The target is a cupin domain from Actinomycetes.

Target sequence: MNVVRFSPGARTAWHCHAVGQTLQVTEGFGLVQSRGGEVIVMRPGDTVHTPPGEWHWHGAAPDHFMTHLAMWEGPGEGGGPESEWGDHVTDEEYRTR

Starting minibinder: GKYYSYNQRIYRGKSDGQYLVASKEGNYIDVYTTSDDLDEVVKWARENFIDFKQYSDIEEIDL

The two are predicted to dock like this:
């Protein structure tokens, strides 16, 4: 389990995990989007689960930092080669709501 | 504003393959910026931290 803080505008690329990931937002405002879905705002106290193999990205909102707990299901904390990478989330995609 | 440089480094995200300027202390990670272009994060770090130092190895980090 990690505690991760993103500065305003910072976000991951599109990616997926071989195991599910759970995020629990503790401070600020975040964004998350699954492939084919809309951008969802995450607020303090929100818990978001991304199922195994679901392509997504997450990060801080443009005007706010965001802090979340990061938790992974399955074989443990190694993280391993259990992820696949996609493209960077462009500023245009990031701003589209 | 500028940040104090304490333990900030350039990492590569294990899950998403991006370069990032971040600090890590135990289980706590602060991510300041990310990019798929290493030169962009190096430039960002030098412009935003007073005494930024980059050690030779880029480590991977879980977000």
């Amino acid at each position: 389990m990690n505690v991760v803080r993103f500065s305003p505008g910072a976000r991951t690329a599109w990616h997926c995990h071989a195991v599910g990931q759970t995020l629990q937002v503790t401070e600020g405002f975040g964004l998350v989007q699954s492939r084919g879905g809309e951008v969802i705002v995450m607020r303090p106290g929100d818990t978001v689960h991304t199922p195994p193999g679901e392509w997504h990205w997450h990060g801080a909102a443009p005007d706010h930092f965001m802090t979340h707990l990061a938790m992974w299901e399955g074989p443990g904390e190694g993280g391993g080669p259990e992820s696949e990478w996609g493209d960077h989330v462009t500023d245009e995609e990031y701003r589209t709501r | 504003g500028k940040y104090y440089s304490y333990n900030q480094r350039i990492y590569r995200g294990k899950s998403d393959g991006q370069y990032l300027v971040a600090s890590k202390e135990g289980n706590y990670i602060d991510v300041y910026t990310t990019s798929d272009d290493l030169d962009e994060v190096v430039k960002w770090a030098r412009e935003n931290f007073i005494d930024f130092k980059q050690y030779s190895d880029i480590e991977e980090i879980d977000l």

Every structure here was computed, and every verdict on binding is a prediction drawn from those models, not a measurement.

The first variant combined Q18Y, V31F, T34Q and L63I, and was predicted to be very harmful. No reliable complex emerged. The binder's Val31 had paired its backbone with the target's Arg5 and Ser7 while resting against Phe6, and binder Gln18 and Thr34 had hydrogen-bonded to the backbone of target Arg11. Larger side chains may have crowded these sites.

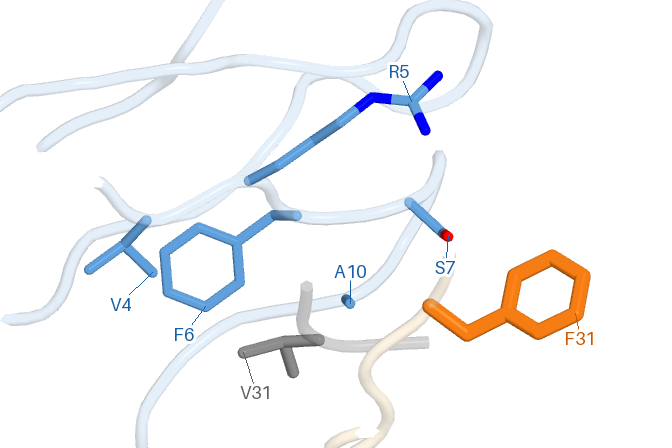
V31F overlaid on the earlier pose near target Arg5, Phe6 and Ser7, with the old side chain gray, the new one orange and target residues blue. Here and below, any dashes link polar atoms that lie close in one sampled model; the description keeps to bonds found in a majority of the models.

N27S, in a binder loop, was predicted to be harmful. Serine kept asparagine's backbone hydrogen bond to target Val3, so the contacts did not explain the decline.

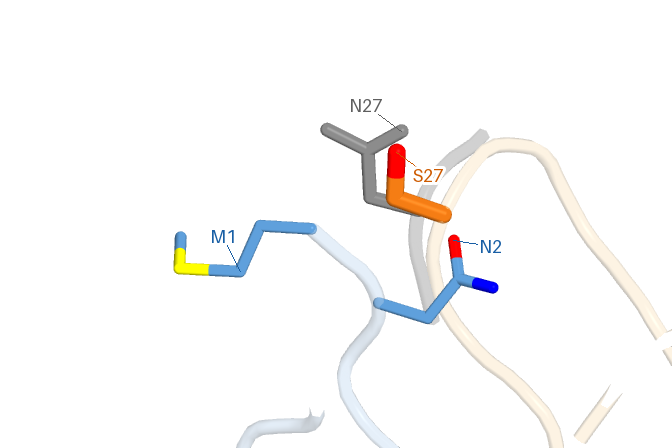
N27S beside target Met1 and Asn2.

Together, K14L, I29A, V31D and D62E were predicted to be severely harmful. The model could no longer place the binder with confidence. Alanine removed most of the side chain that binder Ile29 had laid against target Asn2 and Val4, and aspartate brought charge to a position that had touched target Phe6. Both also favor strands less than the residues they replaced.

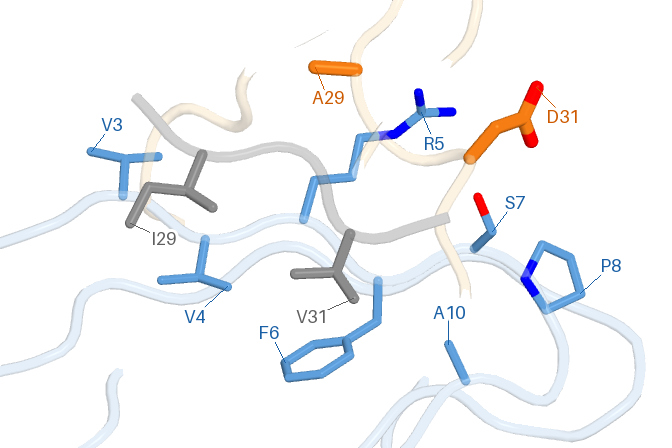
I29A and V31D overlaid on the earlier pose along target Val3 to Ser7.

The pair V31E and D36L also came out as very harmful in the prediction, with no dependable pose. Glutamate is a poor substitute for valine against a nonpolar ring such as target Phe6, although replacing the binder's Asp36, which had leaned on target His88, may have contributed.

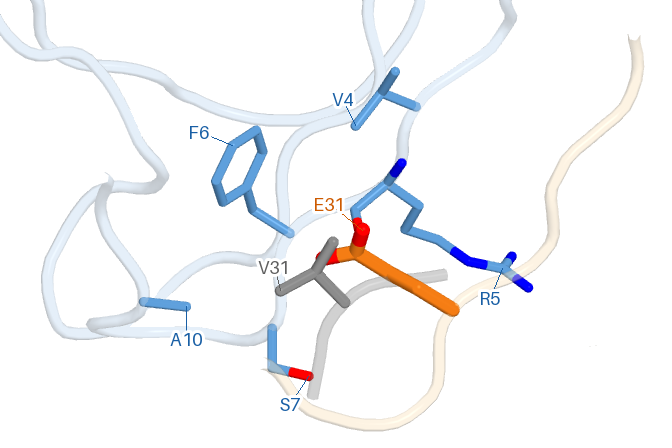
V31E near target Arg5, Phe6 and Ser7.

The single swap S15N was predicted to be helpful and became the incumbent. In this binder loop, serine had hydrogen-bonded to target Ser83, whereas the longer asparagine bonded to the backbone of target Trp85 and packed against that residue. Binder Gly17 gained a backbone bond to target His88, and binder Gln18 settled against target Thr12 and His88. These gains apparently outweighed a lost contact between binder Asp30 and target Arg5.

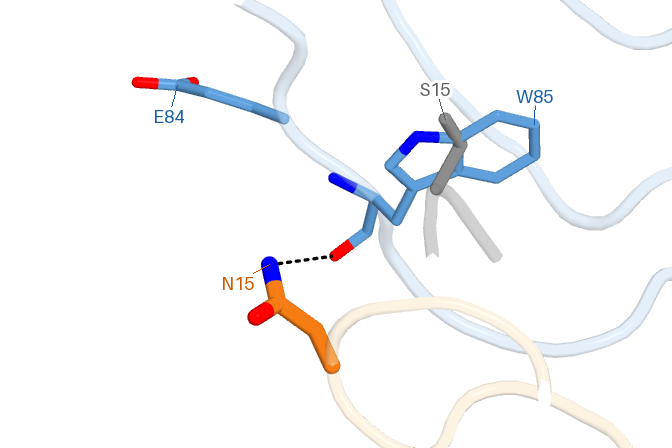
S15N near target Glu84 and Trp85, with the old binder overlaid on the new pose.

Y28E with D62E was predicted to be harmful. Binder Glu62 gained a hydrogen bond to target Ser83, which aspartate had only grazed, but Glu28 scarcely reached target Val3, where the tyrosine ring had packed. Losing that nonpolar contact plausibly cost more than the new bond repaid.

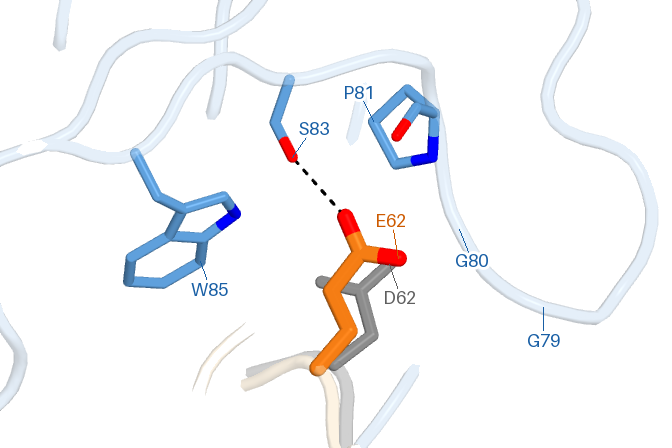
D62E near target Gly80, Ser83 and Trp85.

The prediction for G13S with Q18E was that they were helpful, and this variant took over as the incumbent. Binder Ser13 brushed target Trp85, where glycine had made no steady contact. Binder Glu18 kept glutamine's contacts with target Ala13 and His88, including the hydrogen bond to the histidine, which a carboxylate accepts well, but let go of Arg11 and Thr12.

The binder loop also rearranged. Its Arg12 packed on target Trp85 and the backbone of its Lys14 bonded to that residue, while its Asn15 left Trp85 for target His17 and its Gly17 lost the bond to His88. Neither swap could be credited alone.

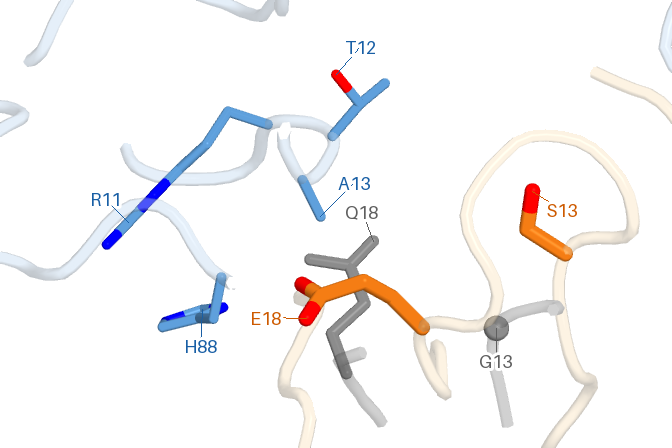
Q18E and G13S, with target Arg11, Thr12, Ala13 and His88.

N15G and D36P were predicted to be strongly harmful. Binder Pro36 still touched target His88, but Gly15 had no side chain to put against target His17, and binder Thr34 lost its packing on target Arg11. A flexible glycine in one loop and a rigid proline in another may each have disturbed the fit.

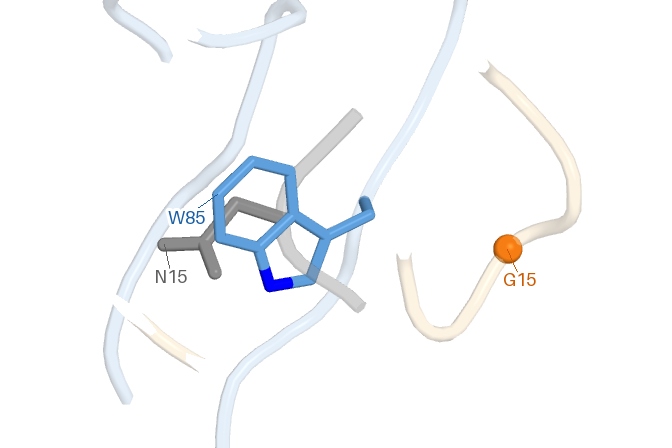
N15G near target Trp85, with the old binder overlaid on the new pose.

D30E was predicted to be harmless, changing little, and the incumbent stayed. Either acid on this binder strand lay against target Arg5, and the extra length brought no new contact.

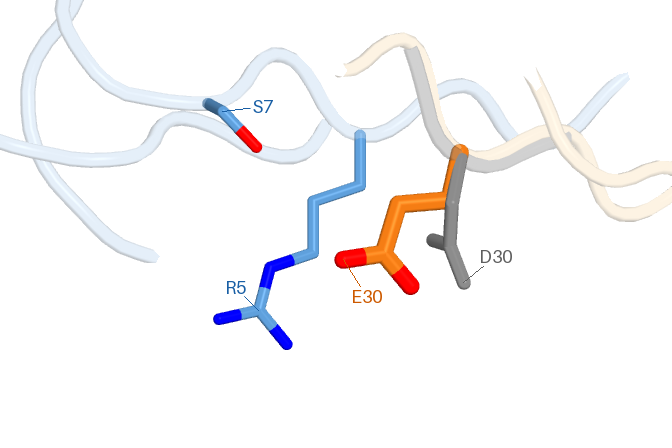
D30E beside target Arg5 and Ser7.

A variant carrying N27Q, I29L, V31Y and D36R was predicted to be very harmful. It yielded no credible complex. Three swaps fell in the binder stretch that paired with the target's first strand, and two of those removed beta-branched residues, which suit strands well. Tyrosine may also have been too large beside target Phe6.

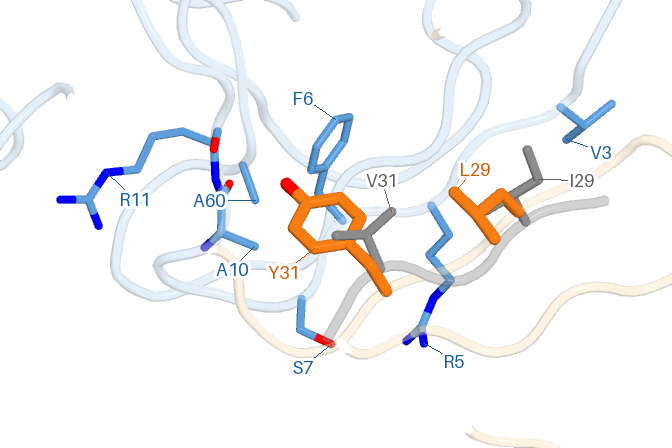
V31Y and I29L overlaid on the earlier pose near target Val3, Arg5, Phe6 and Ser7.

When I29T was joined by D36K, the predicted effect was severely harmful. The binder shifted. Its Thr29 kept the backbone bond to target Arg5 but lost isoleucine's bond to Val3 and packing on Asn2, while its Lys36 no longer lay against target His88. Binder contacts with target Met1 and Arg11 loosened too. Reversing the charge next to His88 was one possible cause.

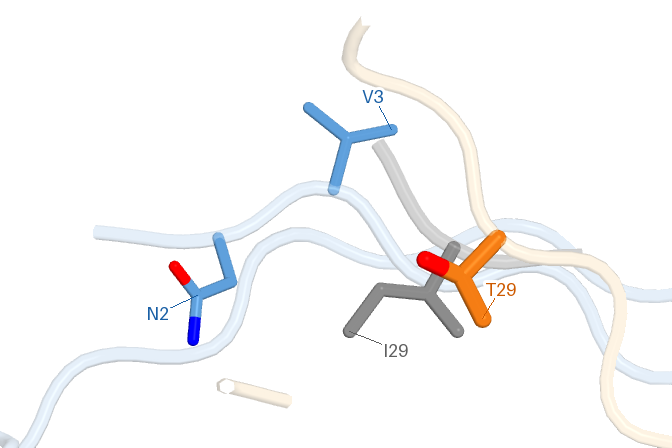
I29T beside target Asn2 and Val3.

D16T alone was predicted to be highly harmful. In the binder loop, threonine still packed on target Thr12, Ala13 and His15, but it lost aspartate's hydrogen bond to the Ala13 backbone. Binder Glu18 took up a bond there and gave up its packing on target His88, and contacts with target Met1 and Arg11 were lost as well. The short carboxylate therefore seemed to be an anchor that packing could not replace.

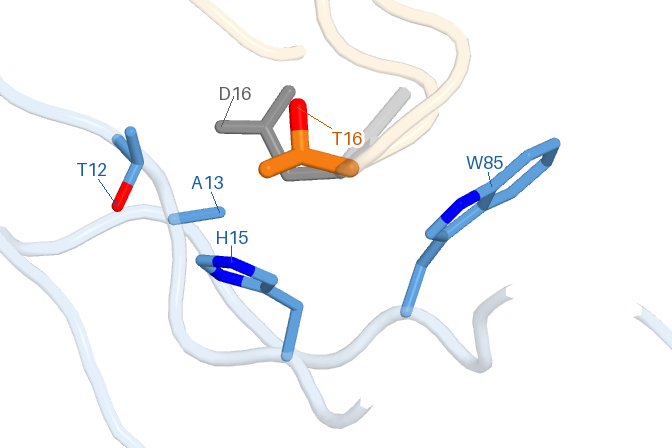
D16T among target Thr12, Ala13, His15 and Trp85.

N15Q plus N27H proved harmless in the prediction, roughly matching the incumbent without displacing it. Binder Gln15 added a hydrogen bond to target His17 and reached Trp72, while binder His27 kept its bonds to target Met1 and Val3 and added one to Asn2. More contacts did not make a better design, perhaps because surface hydrogen bonds largely replace bonds to water.

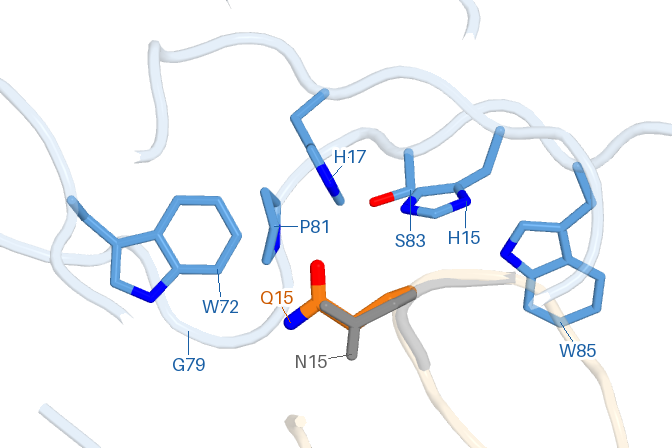
N15Q near target His17, Trp72 and Trp85.

The set S13H, N27K, D30G and T33P was predicted to be very harmful. No trustworthy pose remained. Binder Asn27 had bonded to target Met1 and Val3, and binder Asp30 had lain against target Arg5. Although binder Thr33 had only skimmed target Ala10, proline there and glycine at 30 could both have destabilized the pairing strand.

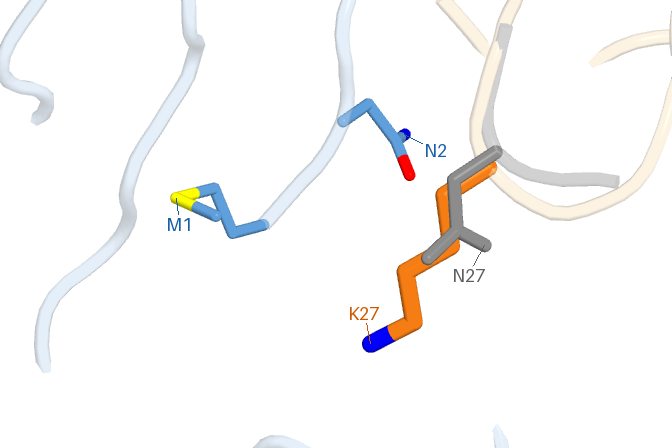
N27K beside target Met1 and Asn2.

Y32E and L63K, taken together, were predicted to be strongly harmful. This variant also lacked a well-defined complex. Binder Tyr32 had made only glancing contact with target Ser7 and Ala10, but may have supported the binder's own fold. At the binder's end, lysine put a charge where Leu63 had packed against nonpolar target Val4.

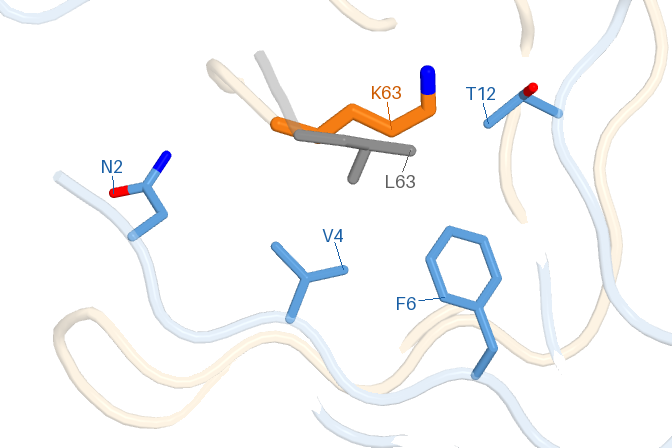
L63K near target Asn2, Val4 and Phe6.

Combining I29Y, V31E, D62T and L63Y was likewise predicted to be very harmful. The binder found no convincing position. Bulky rings replaced its aliphatic contacts with target Asn2 and Val4, and glutamate again took the site beside target Phe6. Every variant that replaced binder Val31 lost its pose, though none changed that residue alone.

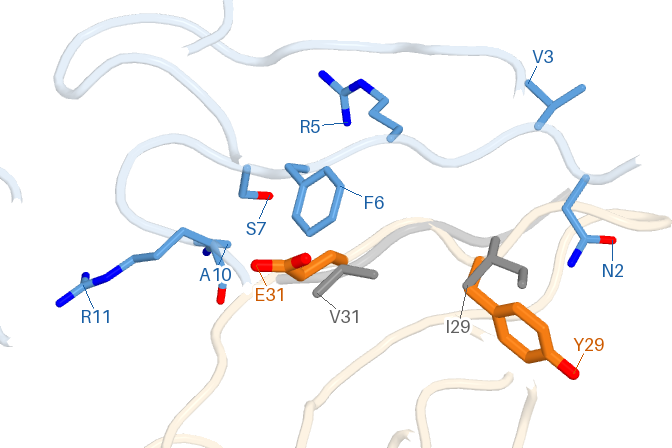
V31E and I29Y overlaid on the earlier pose near target Asn2, Val3, Arg5 and Phe6.

Q8P, I29T, D30E and D62S were jointly predicted to be helpful, making this variant the incumbent. Binder Glu30 now formed a salt bridge with target Arg5, and binder Tyr28 packed on that arginine too. Binder Thr29, beta-branched like isoleucine, kept both backbone bonds to target Val3 and Arg5 while giving up the packing on Asn2. Binder Ser62 lost its predecessor's backbone bond to target Asn2, and position 8 had no steady target contact before or after.

Elsewhere, binder Asn15 traded target His17 for a backbone bond to Ser83, and binder Val31 lost one of its bonds to target Ser7. Since D30E alone had changed little and I29T had appeared in a much poorer variant, the gain seemed to depend on the combination.

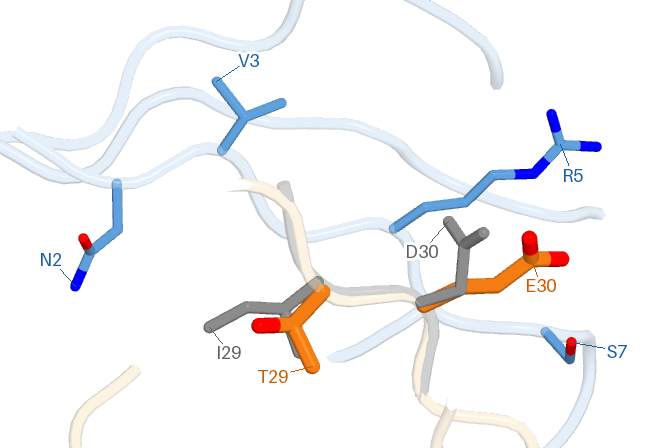
I29T and D30E beside target Asn2, Val3, Arg5 and Ser7.

This variant was the best overall, with a confidently modelled interface and a large predicted improvement over the start. It carried Q8P, G13S, S15N, Q18E, I29T, D30E and D62S.

Final sequence: GKYYSYNPRIYRSKNDGEYLVASKEGNYTEVYTTSDDLDEVVKWARENFIDFKQYSDIEEISL

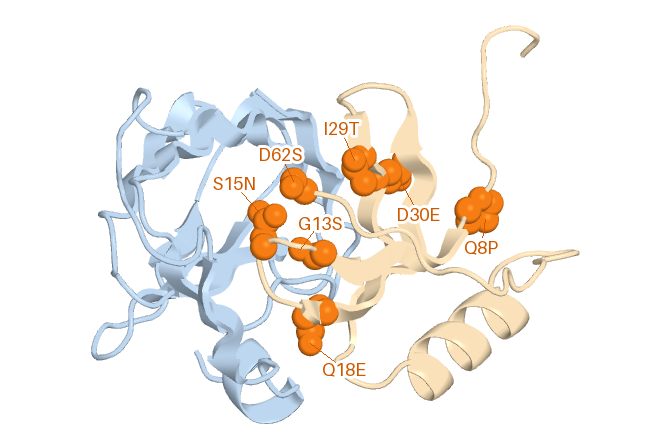
The whole final complex, with the target pale blue, the binder pale orange and side chains that differ from the start as orange spheres.

For this target, the predictions favored a binder whose residues 27 to 31 paired backbone to backbone with target Val3, Arg5 and Ser7. The preferred side chains there were asparagine at 27 (or perhaps histidine), an aromatic ring at 28 against Val3, a beta-branched residue at 29, an acid at 30 facing Arg5, and valine at 31 against Phe6. Binder Leu63 added nonpolar contact with target Val4.

At the second patch, they favored binder Asp16 bonded to the backbone of target Ala13, an amide side chain at 15, binder Arg12 and Lys14 against target Trp85, binder Thr34 at target Arg11, and acids at 18 and 36 beside target His88. They argued most directly against threonine at 16 and serine at 27. Less certainly, because these swaps came in groups, they disfavored bulk or charge at 31 and 63, loss of the tyrosines at 28 and 32, positive charge at 36, and glycine or proline within the pairing strand.